# Substitutions in a minibinder directed at an outer membrane β-barrel protein

The target was an outer membrane protein beta-barrel domain-containing protein from unclassified Acidobacteriota.

Target sequence: MNQKKAAGKSSLNQFGKLAFVILLFPAGLYAQKIPPTEIYGGFSDFRLKDCCQHVSLWGWQAGASSFIYKNLAATADFGTQYKNVGDYTYKQYEFLFGPQVNIRREGFTGFGHVLFGAMHFNCGGLPACLSNTGPMLGFGGGIDVPLLPTSSRVALRLPQIDWLATRLDGTWHADNLRVALGVVYKLGAR

Starting binder sequence: LEELARSIARNRARGDPVYAVGAAWHLLLVVAAREAGDDEFERFARERAREYIEYVEREERRSN

Here is the predicted structure of the unmutated complex.
Amino acid sequence: MNQKKAAGKSSLNQFGKLAFVILLFPAGLYAQKIPPTEIYGGFSDFRLKDCCQHVSLWGWQAGASSFIYKNLAATADFGTQYKNVGDYTYKQYEFLFGPQVNIRREGFTGFGHVLFGAMHFNCGGLPACLSNTGPMLGFGGGIDVPLLPTSSRVALRLPQIDWLATRLDGTWHADNLRVALGVVYKLGAR
Amino acid sequence: LEELARSIARNRARGDPVYAVGAAWHLLLVVAAREAGDDEFERFARERAREYIEYVEREERRSN
């Protein structure tokens, strides 16, 4: 059976089309009034259970929350974490979204959210491990502290903590805790 | 509000992630309504939460 690699030509065409769509997206946003929006990025630690013990994965998290009604937002969240085990690298990805509520107080903002979507992991060749994709859901929250008392645009997220469950091979795996630290940047009309 | 928090904790302890997330969803809506100061929204959210708790309790009895 001959596998033709869809070599550089096919990849260039796909990138060209994707880049064109990506460039048009921001133009559409600039033509509309943007609701209050927060963009977040930071470090991430994902703790999961592997058979008989808990394992920590390190990585990055990013997300955006757009406030559609007062303190209620729609949130999109992306995470990726990895761990090196000998010569192998396990990688994990989370693609989540859902509602978020912010609870503003003097000197800090607490938040809570419910998240659902999918997760994917790549075993990187680890023995007795098969890469897979499954649905993911959970809930979490955290605390955002303004960087400066007089600035309303930048806050530190210290922390975000999510309990997450995923369904793989017909079974829920609910021993997952994700912790993040990072920076929040606030955009849009106030 | 206390009933939703207890439902989250109970269903997490039992390993029922769908029910725990459902309870968290309703708790989130009630909190959002309270923080918004929207009495109509809060009444709606609390009624939906009560219906959810009754549903989950009925399903738990069927499983026994």
């Amino acid at each position: 059976m001959n596998q033709k690699k869809a070599a550089g030509k096919s990849s260039l065409n796909q990138f060209g089309k994707l880049a064109f769509v990506i460039l048009l997206f921001p133009a559409g946003l600039y033509a509309q009034k943007i609701p209050p929006t927060e963009i977040y990025g930071g470090f991430s630690d994902f703790r999961l259970k592997d058979c008989c013990q808990h394992v920590s994965l390190w990585g990055w998290q990013a997300g955006a929350s757009s406030f559609i009604y007062k303190n209620l937002a729609a949130t999109a969240d992306f995470g990726t974490q990895y761990k090196n085990v000998g010569d192998y690298t396990y990688k994990q990805y989370e693609f989540l979204f859902g509602p978020q509520v912010n609870i503003r107080r003097e000197g800090f903002t607490g938040f809570g959210h419910v998240l659902f979507g999918a997760m994917h992991f790549n075993c990187g060749g680890l023995p007795a491990c098969l890469s897979n994709t499954g649905p993911m859901l959970g809930f979490g929250g955290g605390i955002d502290v303004p960087l400066l008392p007089t600035s309303s645009r930048v806050a530190l997220r210290l922390p975000q903590i999510d309990w997450l469950a995923t369904r793989l091979d017909g079974t829920w795996h609910a021993d997952n805790l994700r912790v993040a630290l990072g920076v929040v940047y606030k955009l849009g009309a106030r | 509000l206390e009933e939703l928090a207890r439902s989250i904790a109970r269903n997490r302890a039992r390993g029922d992630p769908v029910y725990a997330v459902g309870a968290a969803w309703h708790l989130l809506l009630v909190v959002a309504a309270r923080e918004a100061g929207d009495d109509e929204f809060e009444r709606f959210a609390r009624e939906r939460a009560r219906e959810y708790i009754e549903y989950v309790e009925r399903e738990e009895r069927r499983s026994n």

Every structure and effect reported here came from computational prediction, not from measurement.

## Mutant 1

Following Pro17→Met + Val21→Trp + Leu28→Trp, the target was predicted to be bound far worse than by the starting design, which remained the parent sequence. All three positions lay on the binder's second helix. Pro17 had rested against target Trp163, Ala165 and Trp172, Val21 against target Leu137 and Gly138, and Leu28 against target Pro99, Val101 and His113. The mutant could not be placed reliably. Larger side chains may have held the helix away from these strands, although no substitution could be blamed individually.

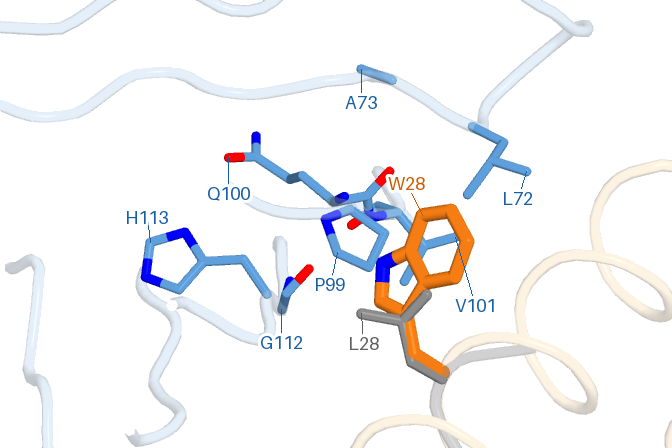
Leu28→Trp overlaid on the parent pose near target Pro99, Val101 and His113, with the old side chain gray, the new one orange and target residues blue. In every panel, a dashed line is a polar contact in that particular model; the discussion ignores those that don't recur across predictions.

## Mutant 2

When Ala5→Glu + Arg12→Ile was introduced, the modelled complex was tighter, and this mutant became the parent sequence. In the binder's first helix, position 5 made no lasting target contact, whereas position 12 lay against target Phe139 and Trp163 both before and after. A compact, uncharged isoleucine plausibly suited this aromatic patch better than arginine, but the substitution was not tested alone.

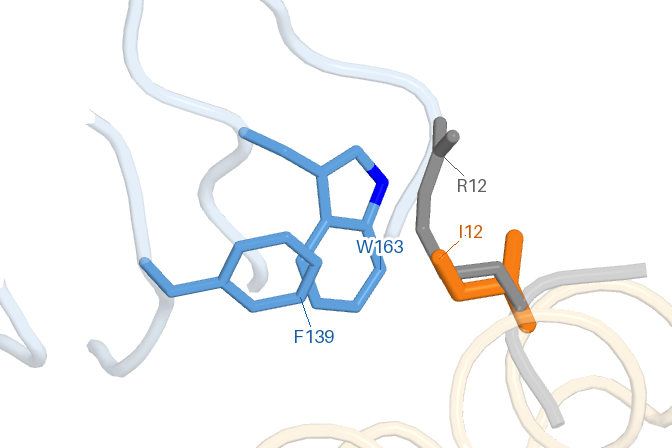
Arg12→Ile beside target Phe139 and Trp163.

## Mutant 3

Trp25→Phe + Asp39→Pro + Ala45→Leu appeared detrimental to predicted binding and was not retained. Binder Trp25, on the second helix, had spanned target Pro99 and Phe116, while the smaller phenylalanine reached only the former. Positions 39 and 45, on the third helix, did not engage the target. Elsewhere, binder Val31 lost contact with target Val101, and binder Asp38 lost its hydrogen bond to target Tyr69. The new proline may have distorted the adjoining loop that carried Asp38.

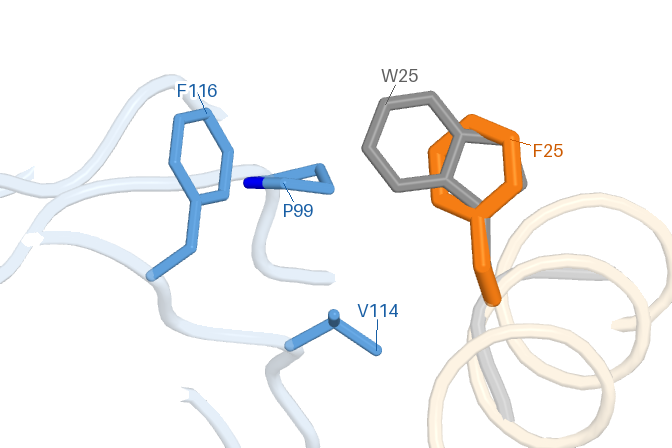
Trp25→Phe with target Pro99, Val114 and Phe116.

## Mutant 4

Once Val21→Leu + Glu35→His was introduced, the computed interaction weakened greatly, and the parent sequence was kept. Binder Val21 had fitted against target Phe116, Leu137 and Gly138. Glu35, near the end of the same helix, had touched target Ile103 and formed a salt bridge with target Arg105. No dependable pose emerged for the mutant. Histidine lacks the negative charge for that bridge and leucine needs more room than valine, so either could have contributed.

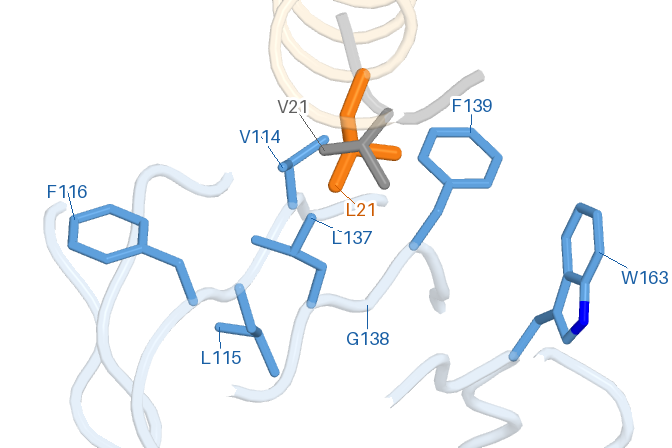
Val21→Leu among target Phe116, Leu137, Gly138 and Phe139.

## Mutant 5

The predicted change in binding for Pro17→Thr + Leu28→Phe + Ala36→Gln + Phe41→Leu was a large decrease, and the mutant was discarded. In the binder, Pro17 had met target Trp163 and Trp172, and Leu28 the strand surface around target Val101. Ala36 had made a backbone hydrogen bond to target Lys70, and Phe41 had leaned on target Tyr69. The mutant's placement was uncertain, so added polarity at position 17 and bulk at position 28 remained only possible causes.

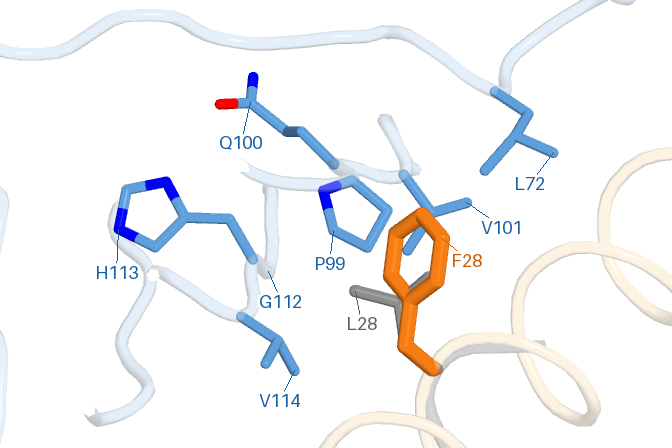
Leu28→Phe overlaid on the parent pose near target Pro99, Val101, His113 and Val114.

## Mutant 6

With Ile12→Tyr + Leu28→Ile + Glu35→Trp + Phe41→Met, the binder was expected to hold the target far less avidly, and the parent sequence stood. All four original residues had touched the target, from its Phe139 and Trp163 at one end of the site to its Tyr69 at the other. No convincing complex was obtained. Tryptophan could not supply the salt bridge to target Arg105, and β-branched isoleucine may have fitted poorly where leucine had covered target Pro99 and Val101.

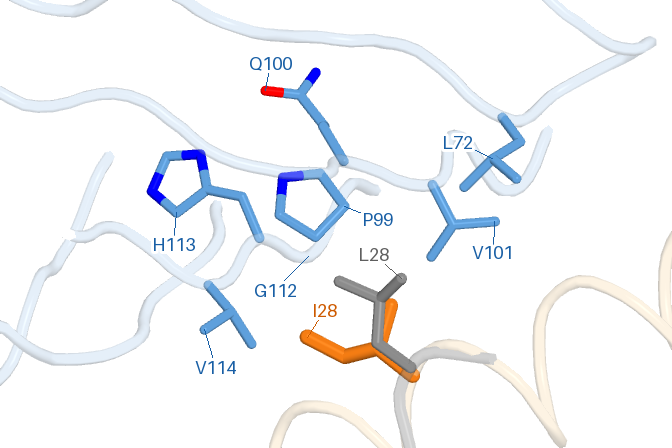
Leu28→Ile superimposed on the parent pose beside target Pro99, Val101 and Val114.

## Mutant 7

Following Val18→Phe + Glu35→Phe + Phe41→Met, the target was predicted to be bound far worse than by the parent sequence, which was retained. Binder Val18 had contacted target Trp172, Glu35 target Ile103 and Arg105, and Phe41 target Tyr69. The mutant had no well-defined binding mode. Removal of the acid at position 35 was shared with mutants 4 and 6, suggesting that the charge pair mattered, although other substitutions accompanied it each time.

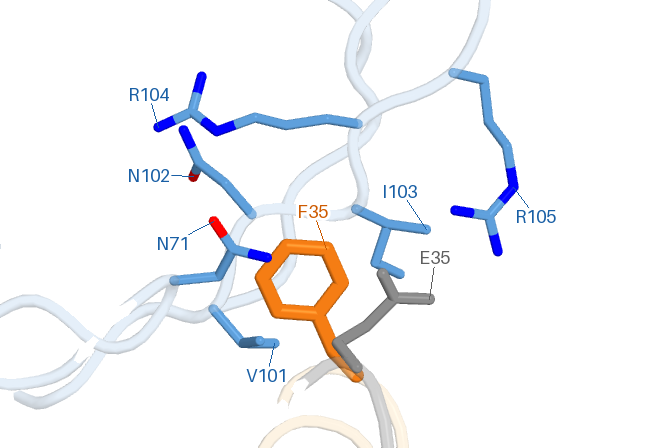
Glu35→Phe overlaid on the parent pose near target Asn71, Ile103 and Arg105.

## Mutant 8

When Arg6→Glu + Asn11→Gln + Tyr19→Leu + Arg50→Asp was introduced, the predicted complex was tighter, and all four substitutions were carried forward. None of these positions, spread over the three helices, touched the target consistently before or after. Binder Trp25 gained contact with target Val114, while binder Val21 lost contact with target Phe116. These small rearrangements did not explain the gain. An indirect effect of the binder's more negative charge was possible but untested.

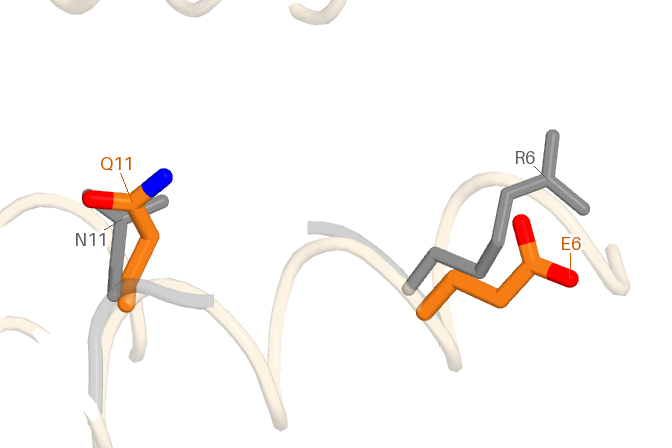
Arg6→Glu and Asn11→Gln, with no target residue near enough to be drawn.

## Mutant 9

Ile12→Met + Pro17→Arg + Leu28→Lys appeared severely detrimental to modelled binding and was not kept. The binder adopted a different pose, in which positions 12 and 17 no longer engaged the target's aromatic patch. Leu28 had covered target Pro99, His113 and Val114, whereas Lys28 lay against target Tyr88 and hydrogen-bonded to the backbone of target Gly124. Burying two positive charges on a largely nonpolar surface would be costly, which probably disfavored the original arrangement.

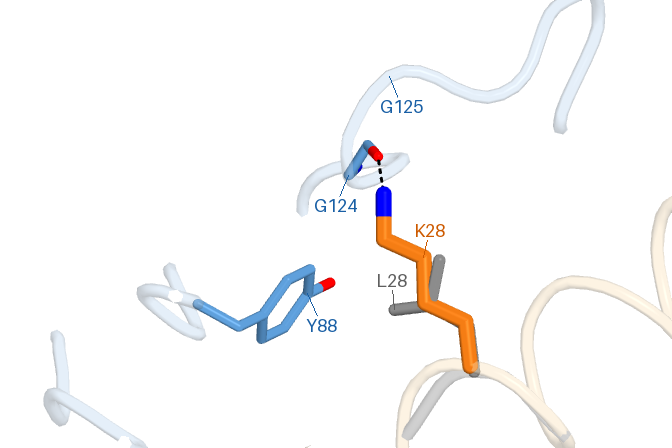
Leu28→Lys near target Tyr88, Gly124 and Gly125, with the parent binder overlaid on the mutant's pose.

## Mutant 10

Once Glu6→Ser + Ile12→Thr + Ala36→Asp + Ile53→Val was introduced, the predicted interaction weakened sharply, leaving the parent sequence in place. Binder positions 6 and 53 stayed outside the interface. Thr12 lost the hold on target Phe139 and Trp163, and Asp36 only grazed target Lys70 and Asn71, without alanine's backbone hydrogen bond. The pose shifted: binder Ile8 parted from target Phe139, among other losses, despite new contacts that included a salt bridge from binder Asp38 to target Lys70. Greater polarity may have loosened both ends of the interface.

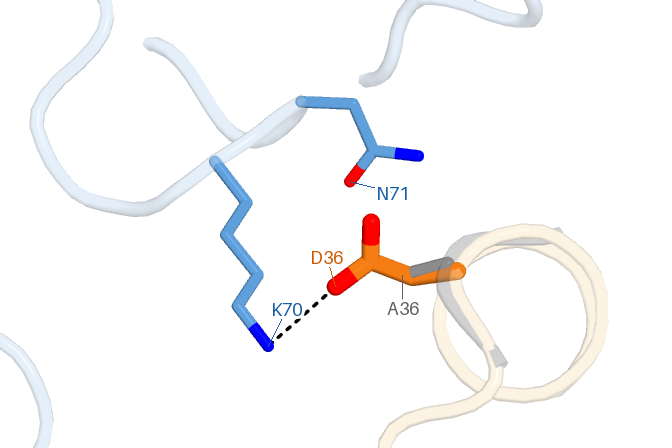
Ala36→Asp beside target Lys70 and Asn71, with the parent binder overlaid on the mutant's pose.

## Mutant 11

The predicted change in binding for Glu3→Pro + Ser7→Val + Ala45→Leu was an increase, and this mutant became the parent sequence. None of the three positions made a persistent target contact in either design. Binder Leu28 gained target Gly112 and Ala36 gained target Tyr69, while binder Trp25 lost target Val114 and Val31 lost target Ile103. The substitutions may have adjusted how the first and third helices supported the second, but the contacts offered no clear explanation.

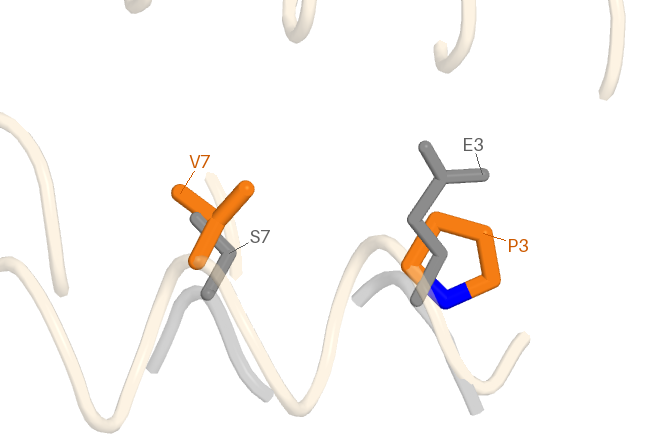
Glu3→Pro and Ser7→Val, with no target residue within drawing distance.

## Mutant 12

With Glu2→Leu + Gln11→Leu + Val21→Ala, the binder was expected to bind far less avidly, and the substitutions were dropped. Binder positions 2 and 11 had no stable target partners. Val21 had sat against target Leu137 and Gly138, whereas alanine merely brushed target Val114, Leu137 and Phe139. Nearby, target Val114 exchanged its contact with binder Leu28 for one with binder Trp25. An underfilled space at position 21 was the most direct interpretation, although effects of the two leucines could not be excluded.

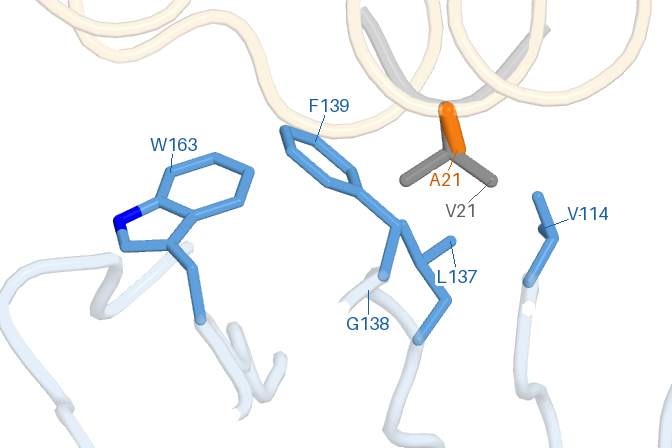
Val21→Ala with target Val114, Leu137, Gly138 and Phe139.

## Mutant 13

Following Ala32→Tyr + Glu35→Asp, the target was predicted to be bound worse than by the parent sequence, which was kept. Binder Tyr32 retained alanine's contacts with target Leu72 and Val101 and added target Asn71, while Asp35 preserved the salt bridge to target Arg105. Despite some gains elsewhere, binder Leu28 lost target Pro99 and Val101, and binder Val18 lost target Trp172. The bulky ring or the shorter acid may have reseated the helix. The decline was milder than in mutants lacking an acid at position 35, consistent with a role for that charge.

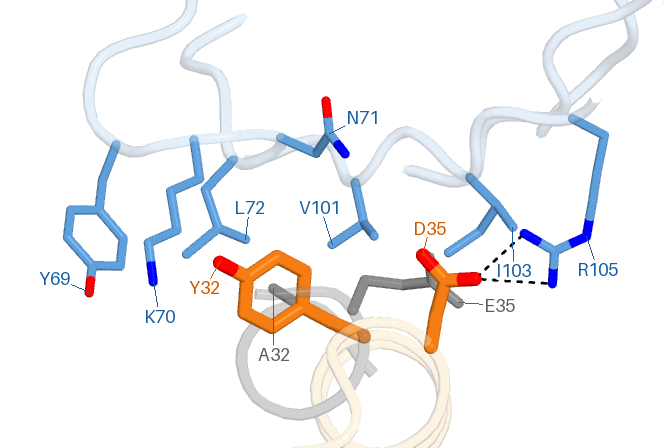
Ala32→Tyr and Glu35→Asp near target Asn71, Leu72, Val101, Ile103 and Arg105.

## Mutant 14

When Glu6→Arg + Trp25→Phe + Arg34→Glu + Arg46→Glu was introduced, the modelled complex was about as tight as before, and the parent sequence was not replaced. Only position 25 engaged the target, keeping target Pro99 and exchanging target Phe116 for Val114. Phenylalanine was therefore tolerated in this setting, which suggested that the smaller ring alone might not account for the decline in mutant 3.

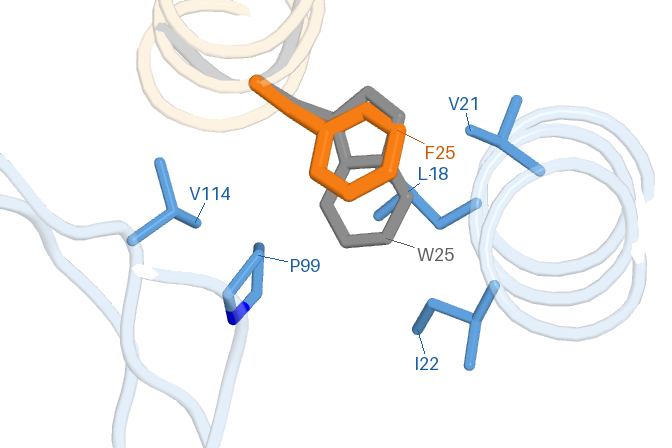
Trp25→Phe near the target's Pro99, Val114, Leu18, Val21 and Ile22, with the parent binder overlaid on the mutant's pose.

## Mutant 15

Ile12→Met + Glu35→Tyr + Asp38→Leu appeared highly detrimental to predicted binding and was not adopted. Binder Ile12 had lain against target Phe139 and Trp163, Glu35 had paired with target Arg105, and Asp38 had hydrogen-bonded to target Tyr69. The mutant could not be positioned with any certainty. Removing both acids plausibly cost the binder its polar anchors at one end of the site, although the methionine may also have contributed.

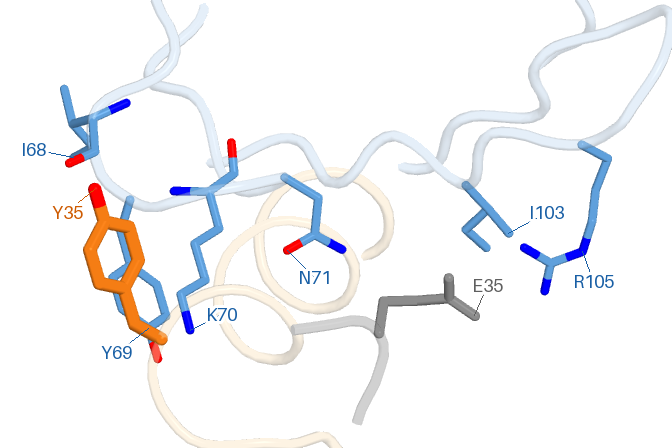
Glu35→Tyr overlaid on the parent pose near target Tyr69, Asn71, Ile103 and Arg105.

## Mutant 16

Once Ala32→His + Asp38→Phe was introduced, the computed interaction weakened greatly, and the parent sequence was retained. Binder Ala32 had nestled against target Leu72 and Val101, and Asp38 had bonded to target Tyr69. No reliable pose was found. Histidine may have been too large and polar for the first site, while the phenylalanine side chain could not reproduce the hydrogen bond at the second.

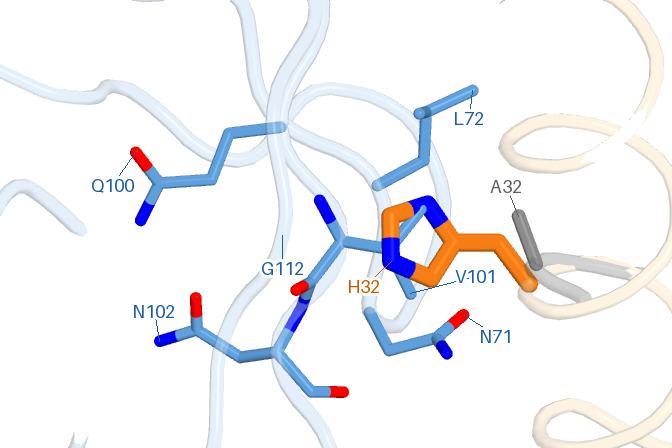
Ala32→His superimposed on the parent pose beside target Asn71, Leu72 and Val101.

## Requirements of the target

The best design overall was mutant 11, which combined its own substitutions with those of mutants 2 and 8 and was predicted to bind far better than the starting design.

Final binder sequence: LEPLEEVIARQIARGDPVLAVGAAWHLLLVVAAREAGDDEFERFLRERADEYIEYVEREERRSN

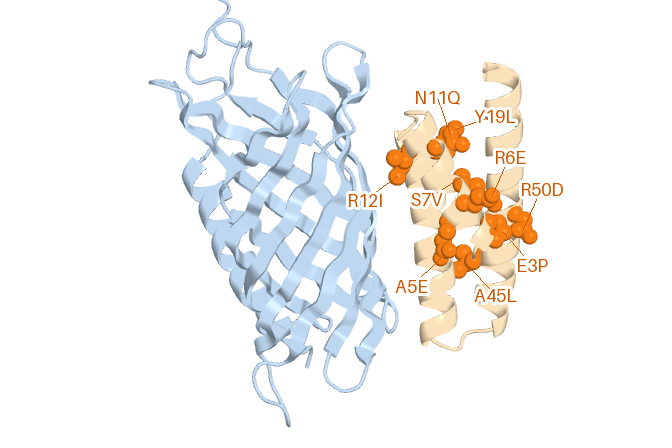
The final complex, with the target pale blue, the binder pale orange and side chains that differ from the start shown as orange spheres.

The predictions favored a largely nonpolar second helix laid across the target's strands, supported by the first. Binder Ile8, Ile12, Pro17, Val18 and Ala24 covered the aromatic patch of target Phe139, Trp163 and Trp172. In the middle of the interface, the preferred binder residues were valine at 21 against target Leu137 and Gly138, an aromatic ring at 25 against target Pro99, and leucine at 28 against target Pro99, Val101 and Gly112 to Val114. At the far end, the predictions favored small side chains at binder positions 32 and 36, an acid at 35 for target Arg105, and a hydrogen-bonding aspartate at 38 for target Tyr69.

Predicted binding fell in mutants that resized binder Val21, replaced Pro17 or Leu28, enlarged Ala32 or Ala36, placed charge on the nonpolar face, or removed either anchoring acid. Because substitutions always came in groups, these individual preferences remained inferences. Apart from Arg12→Ile, every retained substitution lay outside the contact surface, so the predictions favored preserving this close-fitting face and varying the positions around it.